# Design review: an antibody Fv against a Sphingomonadaceae cupredoxin-domain protein

## The target and its site

The target is a cupredoxin domain-containing protein from Sphingomonadaceae; cupredoxins are typically small, copper-binding beta-barrel proteins. The sequence used may be one domain of the full protein.

Target sequence: MAWSRAIAHVSVAAVLFAVTGEAAGESVSGRQSRTFTIVIDKMAFGSASPDLRVGDAVVWINRDLFRHTATALDKSFDVDLEPGKSARITLTRPGVIAFVCRYHPGMKGKLQVHERR

The binder is an antibody Fv, one heavy-chain and one light-chain variable domain, each numbered sequentially from its first residue.

Starting design: VH: DVQLQESGPSLVKPSQTLSLTCSVTGDSISGGAWSWIRKFPGNRLEYMGFVYYGDSAYYNPSLKSRISITRDTSKNQYYLDLNSVTTEDTATYYCANLSRNYWGQGTLVTVSA VL: DIVLTQSPATLSVTPGNSVSLSCRASQSIFKELHWYQQKSHESPRLLIKYASTLMSGIPSRFSGSGSGTDFTLSINSVETEDFGMYFCQQMLQPPITFGGGTKLEIK

The two are predicted to dock like this:
Amino acid sequence: MAWSRAIAHVSVAAVLFAVTGEAAGESVSGRQSRTFTIVIDKMAFGSASPDLRVGDAVVWINRDLFRHTATALDKSFDVDLEPGKSARITLTRPGVIAFVCRYHPGMKGKLQVHERR
Amino acid sequence: DVQLQESGPSLVKPSQTLSLTCSVTGDSISGGAWSWIRKFPGNRLEYMGFVYYGDSAYYNPSLKSRISITRDTSKNQYYLDLNSVTTEDTATYYCANLSRNYWGQGTLVTVSA
Amino acid sequence: DIVLTQSPATLSVTPGNSVSLSCRASQSIFKELHWYQQKSHESPRLLIKYASTLMSGIPSRFSGSGSGTDFTLSINSVETEDFGMYFCQQMLQPPITFGGGTKLEIK
């Protein structure tokens, strides 16, 4: 599964300050992407926010003594973290995403990802 | 510069509690896992356990709940208590943080009548 | 518990020669194995993490290999300061366990 990045839509202003009204009439309220943290500690994944949405970031932080992964079963993400390391993913799909640690299959979790508004 | 220094008695009698202190300078013990490890005569190493962030601890089952590892973050110290010692507990005791590669110099504790 | 079996127990070598030390795990530990050196009256010194990653400040004559259950520490052209005890350690899961050690001594 390939990772997708959110692409910011950028308006281009005229070089000579000739156009002043092109940004008027924005029709859709946007919501900025948020960053959420999941801590791995004590051979367990920390709780995931129930409010995750497509476009949000999740930062995985391994505060455990052991190496862990957070590996999505649908392969949409796979982070491999030595003790004390962190990694960021961007959520690209709505739905329930189950994940495990590849070193400790009994360590399981899931993300509930809502549609982007 | 990070230093871990073990302190405590060098001689303990059977059936008593062995109590050691690890004093840490140069890093905070409020995060991470902070361990006790011992080396027996004959060069066998045993991982005894660690205390986590949030004061939770893990103990090697081989120590059968004789062990307690605690910490005092205001003093930047963590502690080992080993109850009901026998001569088989004679060892060099190390404090350590394995993920950060910190080791104390070790302290020999002899258990003898 | 994951048992680590080191062999040989003692290895006699003339400085300048090369040696290999074995560590075998009782179950797969992937690459979650570390190698330590311990000289008399010193703390253990981490040489290799994750089976093959040489720690900063460790001479390049040290190397590690293996995965799963069979691991090797190699020392090319042993120097006199290399004599001492060598331990493998698994860091896959609690309880953390060590091998019984290999004593490297002068022949």

The site is made of target loops: D41, K42 and M43; R63 through R67, with L65 and F66 exposed to the binder; E82 and P83; and R102, Y103 and H104. It mixes greasy, aromatic and charged surface. In the starting model, heavy-chain A33 and F50 and light-chain M91 and I96 met target L65. Light-chain F30 lay against target Y103, while light-chain E32 paired with target R67.

All structures and outcomes here were computed from modelled complexes, not measured. Each design carried a few replacements made on the current lead, the best design up to that point.

## Light-chain loops over R67, F66 and H104

The first design combined light-chain F30W (CDR-L1), Y50F (CDR-L2) and P94Y (CDR-L3). The modelled interface was essentially unchanged, and the starting design remained the current lead. W30 stayed on target Y103, and F50 kept Y50's contacts with target R67 and E82. P94 had rested on target M43 and F66; Y94 touched L65 and F66 instead. One hydrophobic contact was probably exchanged for another.

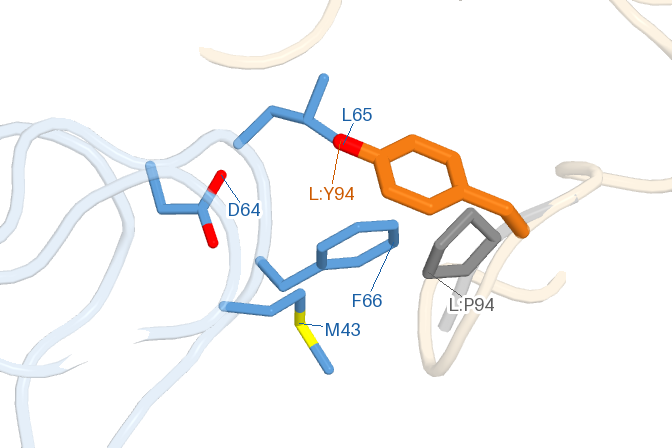
Light-chain P94Y beside target M43, D64, L65 and F66, with the old side chain gray, the new one orange and the target blue. Throughout, dashed lines are the polar contacts of just the one model drawn; the text goes by what most predictions agree on, which may be fewer bonds.

The next design carried light-chain Y50N, L92R and P94T. Its modelled interface deteriorated severely, so the lead stood. Before the change, Y50 covered target R67 and E82, L92 made a hydrogen bond to target H104 through its backbone, and P94 sat on M43 and F66. Afterwards the model could not settle on a reliable placement. Swapping greasy L92 for a charged arginine may have contributed, but the three replacements cannot be separated.

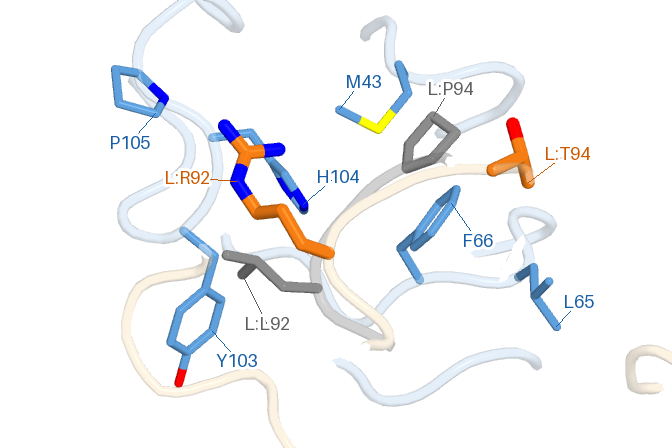
Light-chain L92R and P94T, with target M43, L65, F66, Y103, H104 and P105.

## The CDR-H2 edge near D41, K42 and R63

Two heavy-chain CDR-H2 replacements, Y52F and Y53Q, were joined by light-chain Y50F. The modelled interface deteriorated, and the lead was kept. Heavy-chain Y52 had only grazed target D41 and K42; F52 grazed those plus R63 and D64, and Q53 brushed R63. Light-chain F50 held on to target E82 but no longer covered R67. That lost contact may have mattered, since the heavy-chain additions were all weak.

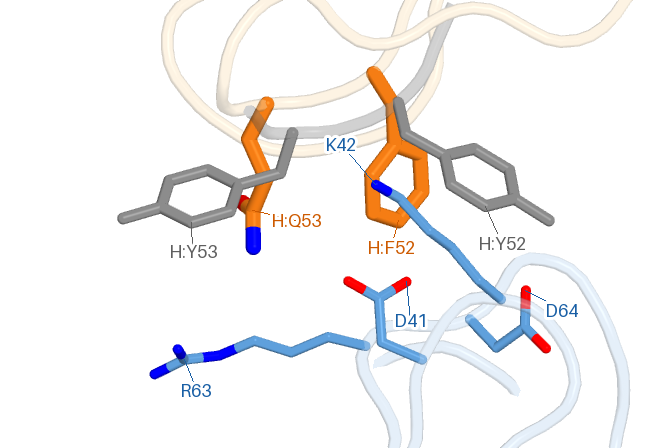
Heavy-chain Y52F and Y53Q near target D41, K42, R63 and D64.

Heavy-chain Y52H then came with S99N in CDR-H3 and light-chain I96F in CDR-L3. The modelled interface deteriorated severely, leaving the lead in place. In the lead, S99 touched target P83 and I96 lay on target L65 and F66. The new complex had no dependable placement, so its contacts cannot show which replacement was responsible.

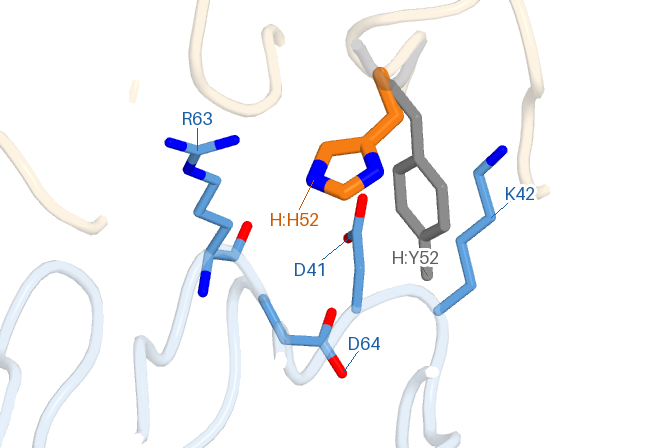
Heavy-chain Y52H, laid onto the earlier design's pose, near target D41, K42, R63 and D64.

Heavy-chain Y53E was next, with light-chain Y50W and L92A. Again the modelled interface deteriorated severely, and the lead did not change. Yet E53 gained a salt bridge with target R63, where Y53 had no steady contact. W50 still covered target R67 and E82, and A92 kept the backbone hydrogen bond to H104. The listed contacts do not explain the loss; they do show that an added salt bridge was no guarantee of a better prediction.

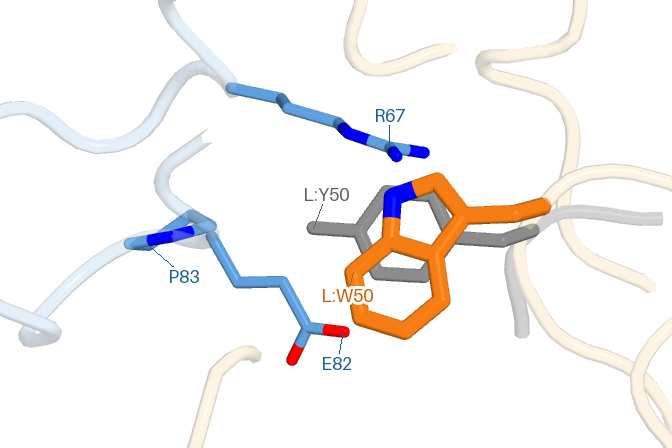
Light-chain Y50W beside target R67, E82 and P83.

Heavy-chain Y52H returned with S56Y, also in CDR-H2, and light-chain K49L in the framework. This time the modelled interface held level with the lead, which stayed in place. H52 formed a hydrogen bond to the backbone of target R63, and Y56 settled on K42, which S56 had only grazed. Against that, K49's salt bridge with target E82 disappeared, as did light-chain Y50's contact with R67. Gains on one side may have balanced losses on the other.

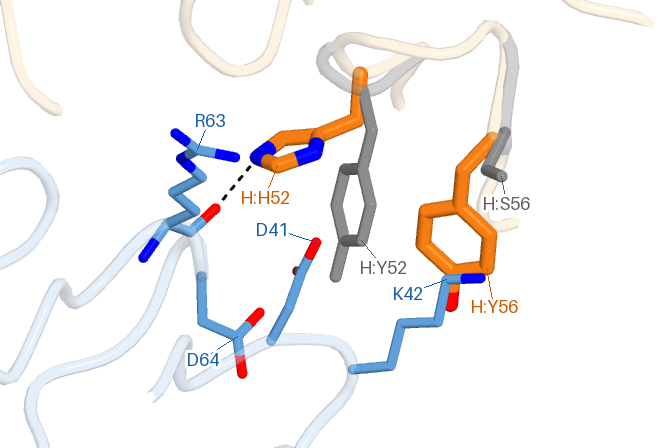
Heavy-chain Y52H and S56Y, with the old binder laid onto the new pose, near target D41, K42, R63 and D64.

## Light-chain F30 and the Y103 surface

Three light-chain replacements came together: F30W, K49N and I96V. The modelled interface deteriorated, and the lead was retained. W30 still lay on target Y103, but N49 lost the salt bridge with E82. V96 touched only F66, where I96 had reached both L65 and F66. Valine is smaller than isoleucine, which may account for the thinner hydrophobic contact.

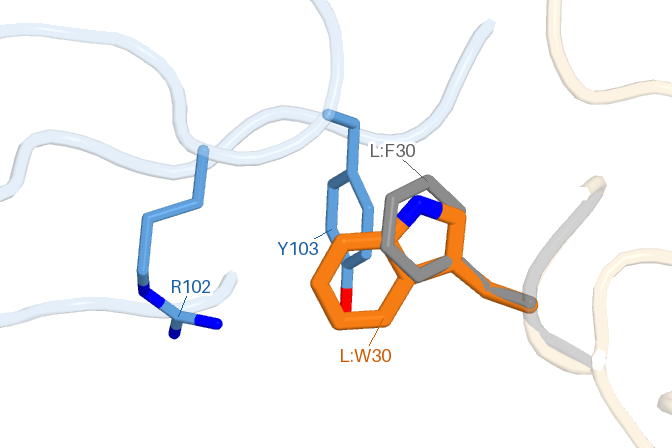
Light-chain F30W, with the old binder laid onto the new pose, beside target R102 and Y103.

The following design paired heavy-chain Y52F and S56E with light-chain F30L. The modelled interface was about as good as before, so the lead remained. E56 formed salt bridges with target R5 and K42, while L30 kept its place on Y103. Light-chain E32, however, lost its packing against R67. The acid suited the basic side chains near it, but this showed no net benefit.

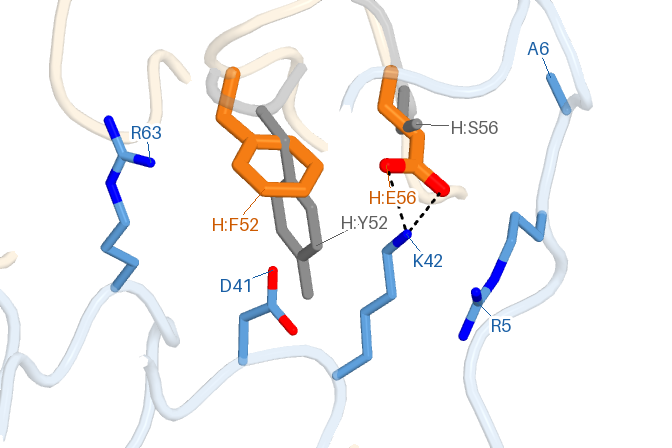
Heavy-chain Y52F and S56E, with the old binder laid onto the new pose, near target R5, A6, D41, K42 and R63.

Heavy-chain F50I in CDR-H2 was then tested with light-chain F30I and L92M. The modelled interface was neither clearly better nor worse, and the lead stayed. I50 remained on target L65 and I30 on Y103; M92 kept the backbone hydrogen bond to H104 and added contact with Y103. Light-chain K49 and Y50 lost their contacts with R67 and E82, while heavy-chain Y58 gained a hydrogen bond to D64. All three positions evidently accepted another hydrophobic side chain in this combination.

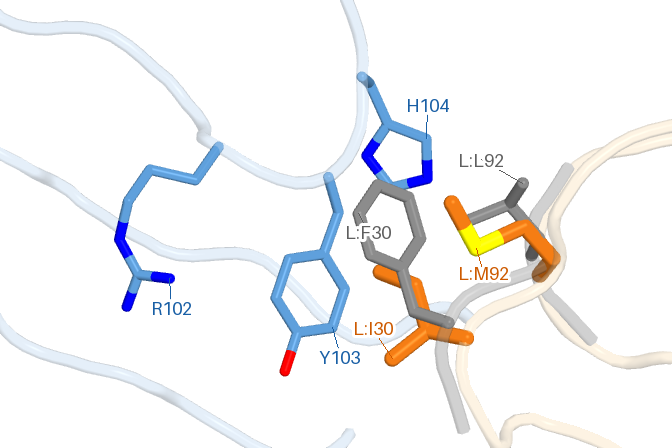
Light-chain L92M and F30I beside target R102, Y103 and H104.

## Between L65 and the R67/E82 patch

Heavy-chain L98E in CDR-H3 accompanied light-chain Y50R and M91F. The modelled interface deteriorated severely, and the lead was unchanged. E98 found no steady target contact, just as L98 had not. F91 reached both L65 and F66, but R50 replaced Y50's contacts with a position close to target R67. Two positive charges repel, which may have hurt, though the other replacements could also have contributed.

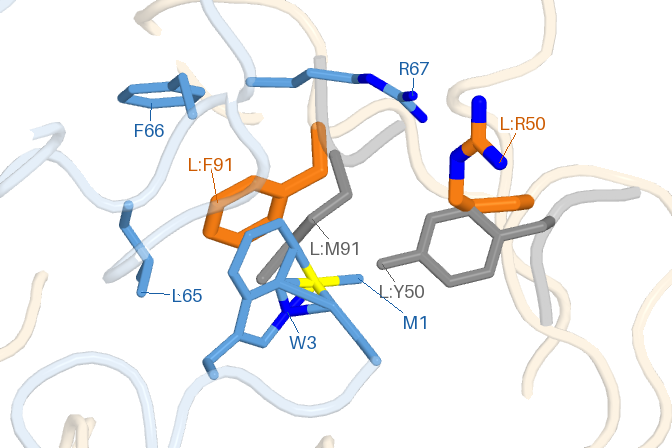
Light-chain M91F and Y50R, with the old binder laid onto the new pose, near target M1, W3, L65, F66 and R67.

Heavy-chain Y52F was combined with light-chain F30L and L92F. The modelled interface deteriorated, so the lead held. F52 now lay on target R63, L30 stayed on Y103, and F92 spread over Y103 and H104 while keeping its backbone hydrogen bond. More contacts were listed, not fewer, and they do not explain the decline.

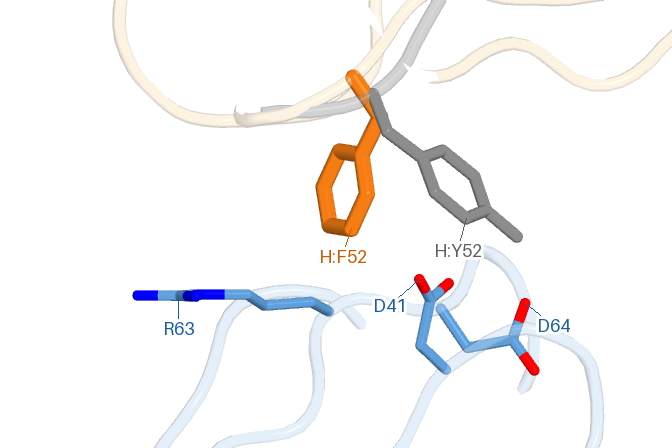
Heavy-chain Y52F, with the old binder laid onto the new pose, near target D41, R63 and D64.

Heavy-chain S99Y came with light-chain F30Y and Y50W. The modelled interface deteriorated severely, and the lead persisted. Y99 reached R67, E82 and P83, Y30 touched Y103 and P105, and W50 kept Y50's contacts. Light-chain K49 lost its salt bridge with E82. The bulk of the new aromatic side chains may have been poorly accommodated, but the contacts alone do not establish that.

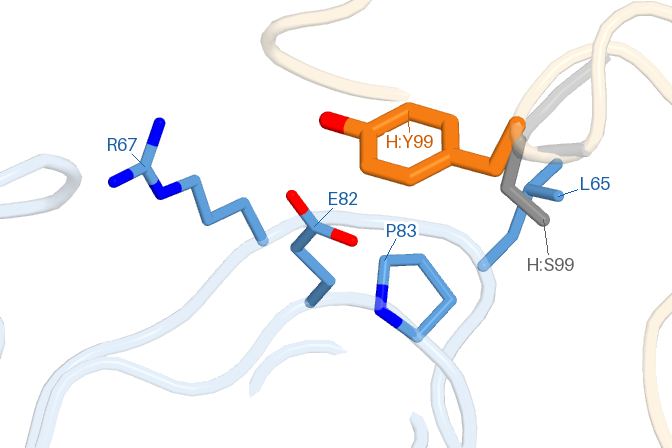
Heavy-chain S99Y, with the old binder laid onto the new pose, near target L65, R67, E82 and P83.

Heavy-chain F50M and S99N were joined by light-chain Y50R. The modelled interface stayed at the level of the lead, which was not replaced. M50 remained on L65, and N99 touched L65 and P83 while making a hydrogen bond to the backbone of L65. R50 again sat near R67, and K49's salt bridge was gone. The new polar contact may have offset the unfavorable charge.

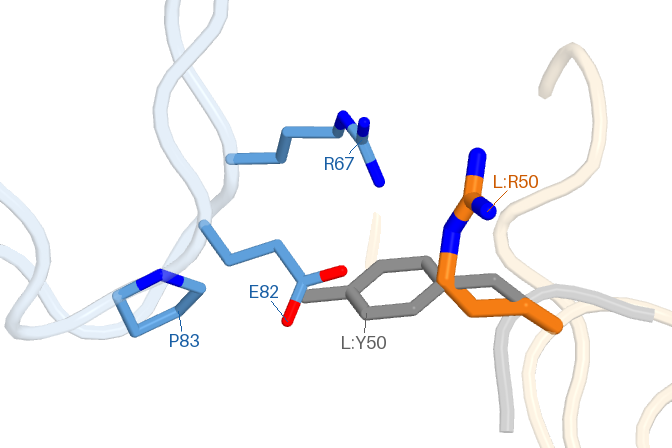
Light-chain Y50R beside target R67, E82 and P83.

## CDR-H3 and CDR-L3 around L65

Heavy-chain S99L was introduced with light-chain M91N and Q93G, both in CDR-L3. The modelled interface improved, and this design became the current lead, carrying all three replacements forward. L99 covered L65 as well as P83, where S99 had met only P83. N91 exchanged M91's packing on L65 for a hydrogen bond to that residue's backbone; G93, like Q93, only grazed F66. K49's salt bridge and Y50's contact with R67 were lost. Leucine's larger greasy surface plausibly suited L65 and P83, but no single replacement can take the credit.

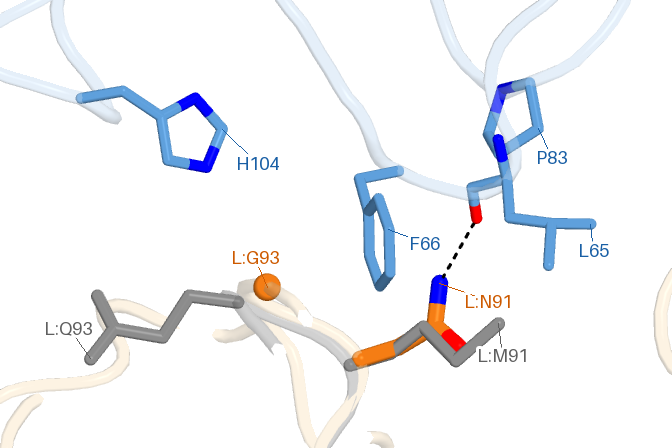
Light-chain M91N and Q93G near target L65, F66, P83 and H104.

On this new lead, heavy-chain Y58H in CDR-H2 was combined with light-chain L92Y and P94G. The modelled interface deteriorated severely, and the new lead was kept. L92 had been lying on Y103 and H104, with its backbone hydrogen bond to H104, and P94 on M43 and F66. No trustworthy placement emerged afterwards. Glycine has no side chain to replace proline's greasy contact, a possible part of the problem.

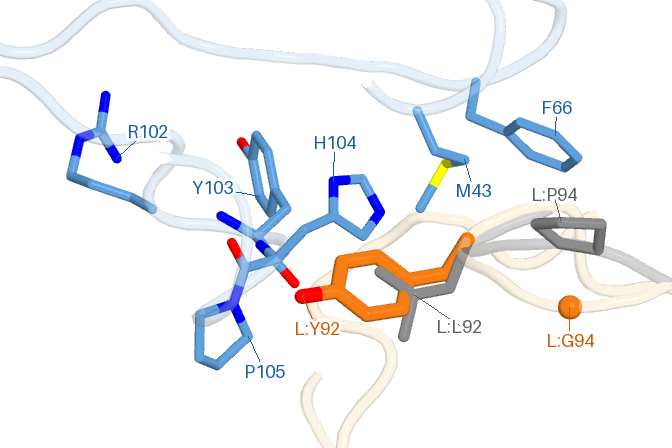
Light-chain L92Y and P94G, laid onto the earlier design's pose, near target M43, F66, R102, Y103, H104 and P105.

## CDR-H1 and CDR-H2 across L65, D41 and K42

Three heavy-chain replacements followed: A33F in CDR-H1, and Y52R and S56D in CDR-H2. The modelled interface improved again, and all three were carried into the lead. F33 reached D64 as well as L65. Y52 had made a hydrogen bond to D41; R52 formed a salt bridge with it and a hydrogen bond to the backbone of R63, despite lying near the like-charged K42. D56 formed a salt bridge with K42, which S56 had merely grazed. The opposite charges offer a plausible reason for the gain, though F33's larger hydrophobic surface may also have helped.

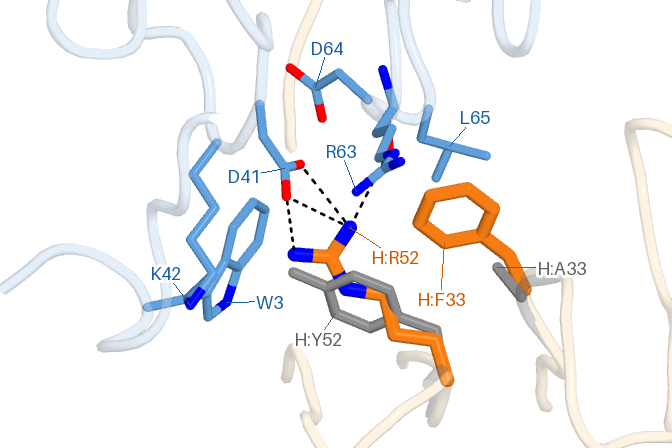
Heavy-chain Y52R and A33F, with the old binder laid onto the new pose, near target W3, D41, K42, R63, D64 and L65.

This last lead was the best design overall, and its modelled interface was far better than that of the start.

Final design: VH: DVQLQESGPSLVKPSQTLSLTCSVTGDSISGGFWSWIRKFPGNRLEYMGFVRYGDDAYYNPSLKSRISITRDTSKNQYYLDLNSVTTEDTATYYCANLLRNYWGQGTLVTVSA VL: DIVLTQSPATLSVTPGNSVSLSCRASQSIFKELHWYQQKSHESPRLLIKYASTLMSGIPSRFSGSGSGTDFTLSINSVETEDFGMYFCQQNLGPPITFGGGTKLEIK

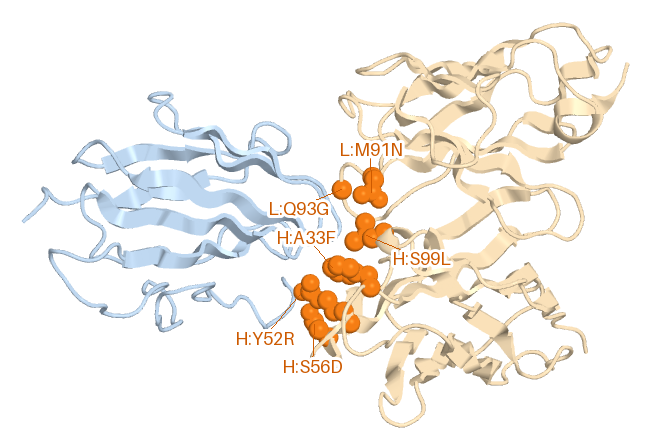
The whole final complex, with the target pale blue, the binder pale orange and the side chains that differ from the start shown as orange spheres.

## What this target wants from a binder

The predictions favored a hydrophobic center around target L65, F66 and P83. Heavy-chain F33, F50 and L99 and light-chain I96 and P94 supplied it in the final model. Position 50 of the heavy chain also tolerated isoleucine and methionine. At heavy-chain 99, leucine was part of an improvement, tyrosine was part of a severe loss, and asparagine gave mixed results. Light-chain N91 added a polar contact to L65's backbone, again as part of a group.

At the charged edge, the best combination placed heavy-chain R52 against D41 and D56 against K42. Matching charge is the sensible guide there, but it was not sufficient: E56 brought no net gain, and E53 appeared in a much weaker design despite pairing with R63.

On the light chain, a hydrophobic residue at position 30 was the safer choice against Y103, and leucine at 92 was the best supported near H104. Methionine was tolerated at 92; arginine, alanine, tyrosine and phenylalanine all appeared in weaker designs. Keeping E32 opposite R67 is reasonable, though it was never replaced. Light-chain Y50 is best left alone: tryptophan and asparagine came with severe losses, phenylalanine and arginine with mixed results. The K49 salt bridge with E82 appeared dispensable, since both improved leads lacked it.

The predictions advise against threonine or glycine at light-chain 94, and against judging a design by its number of contacts. Because replacements were always grouped, testing them singly would be the most useful next step.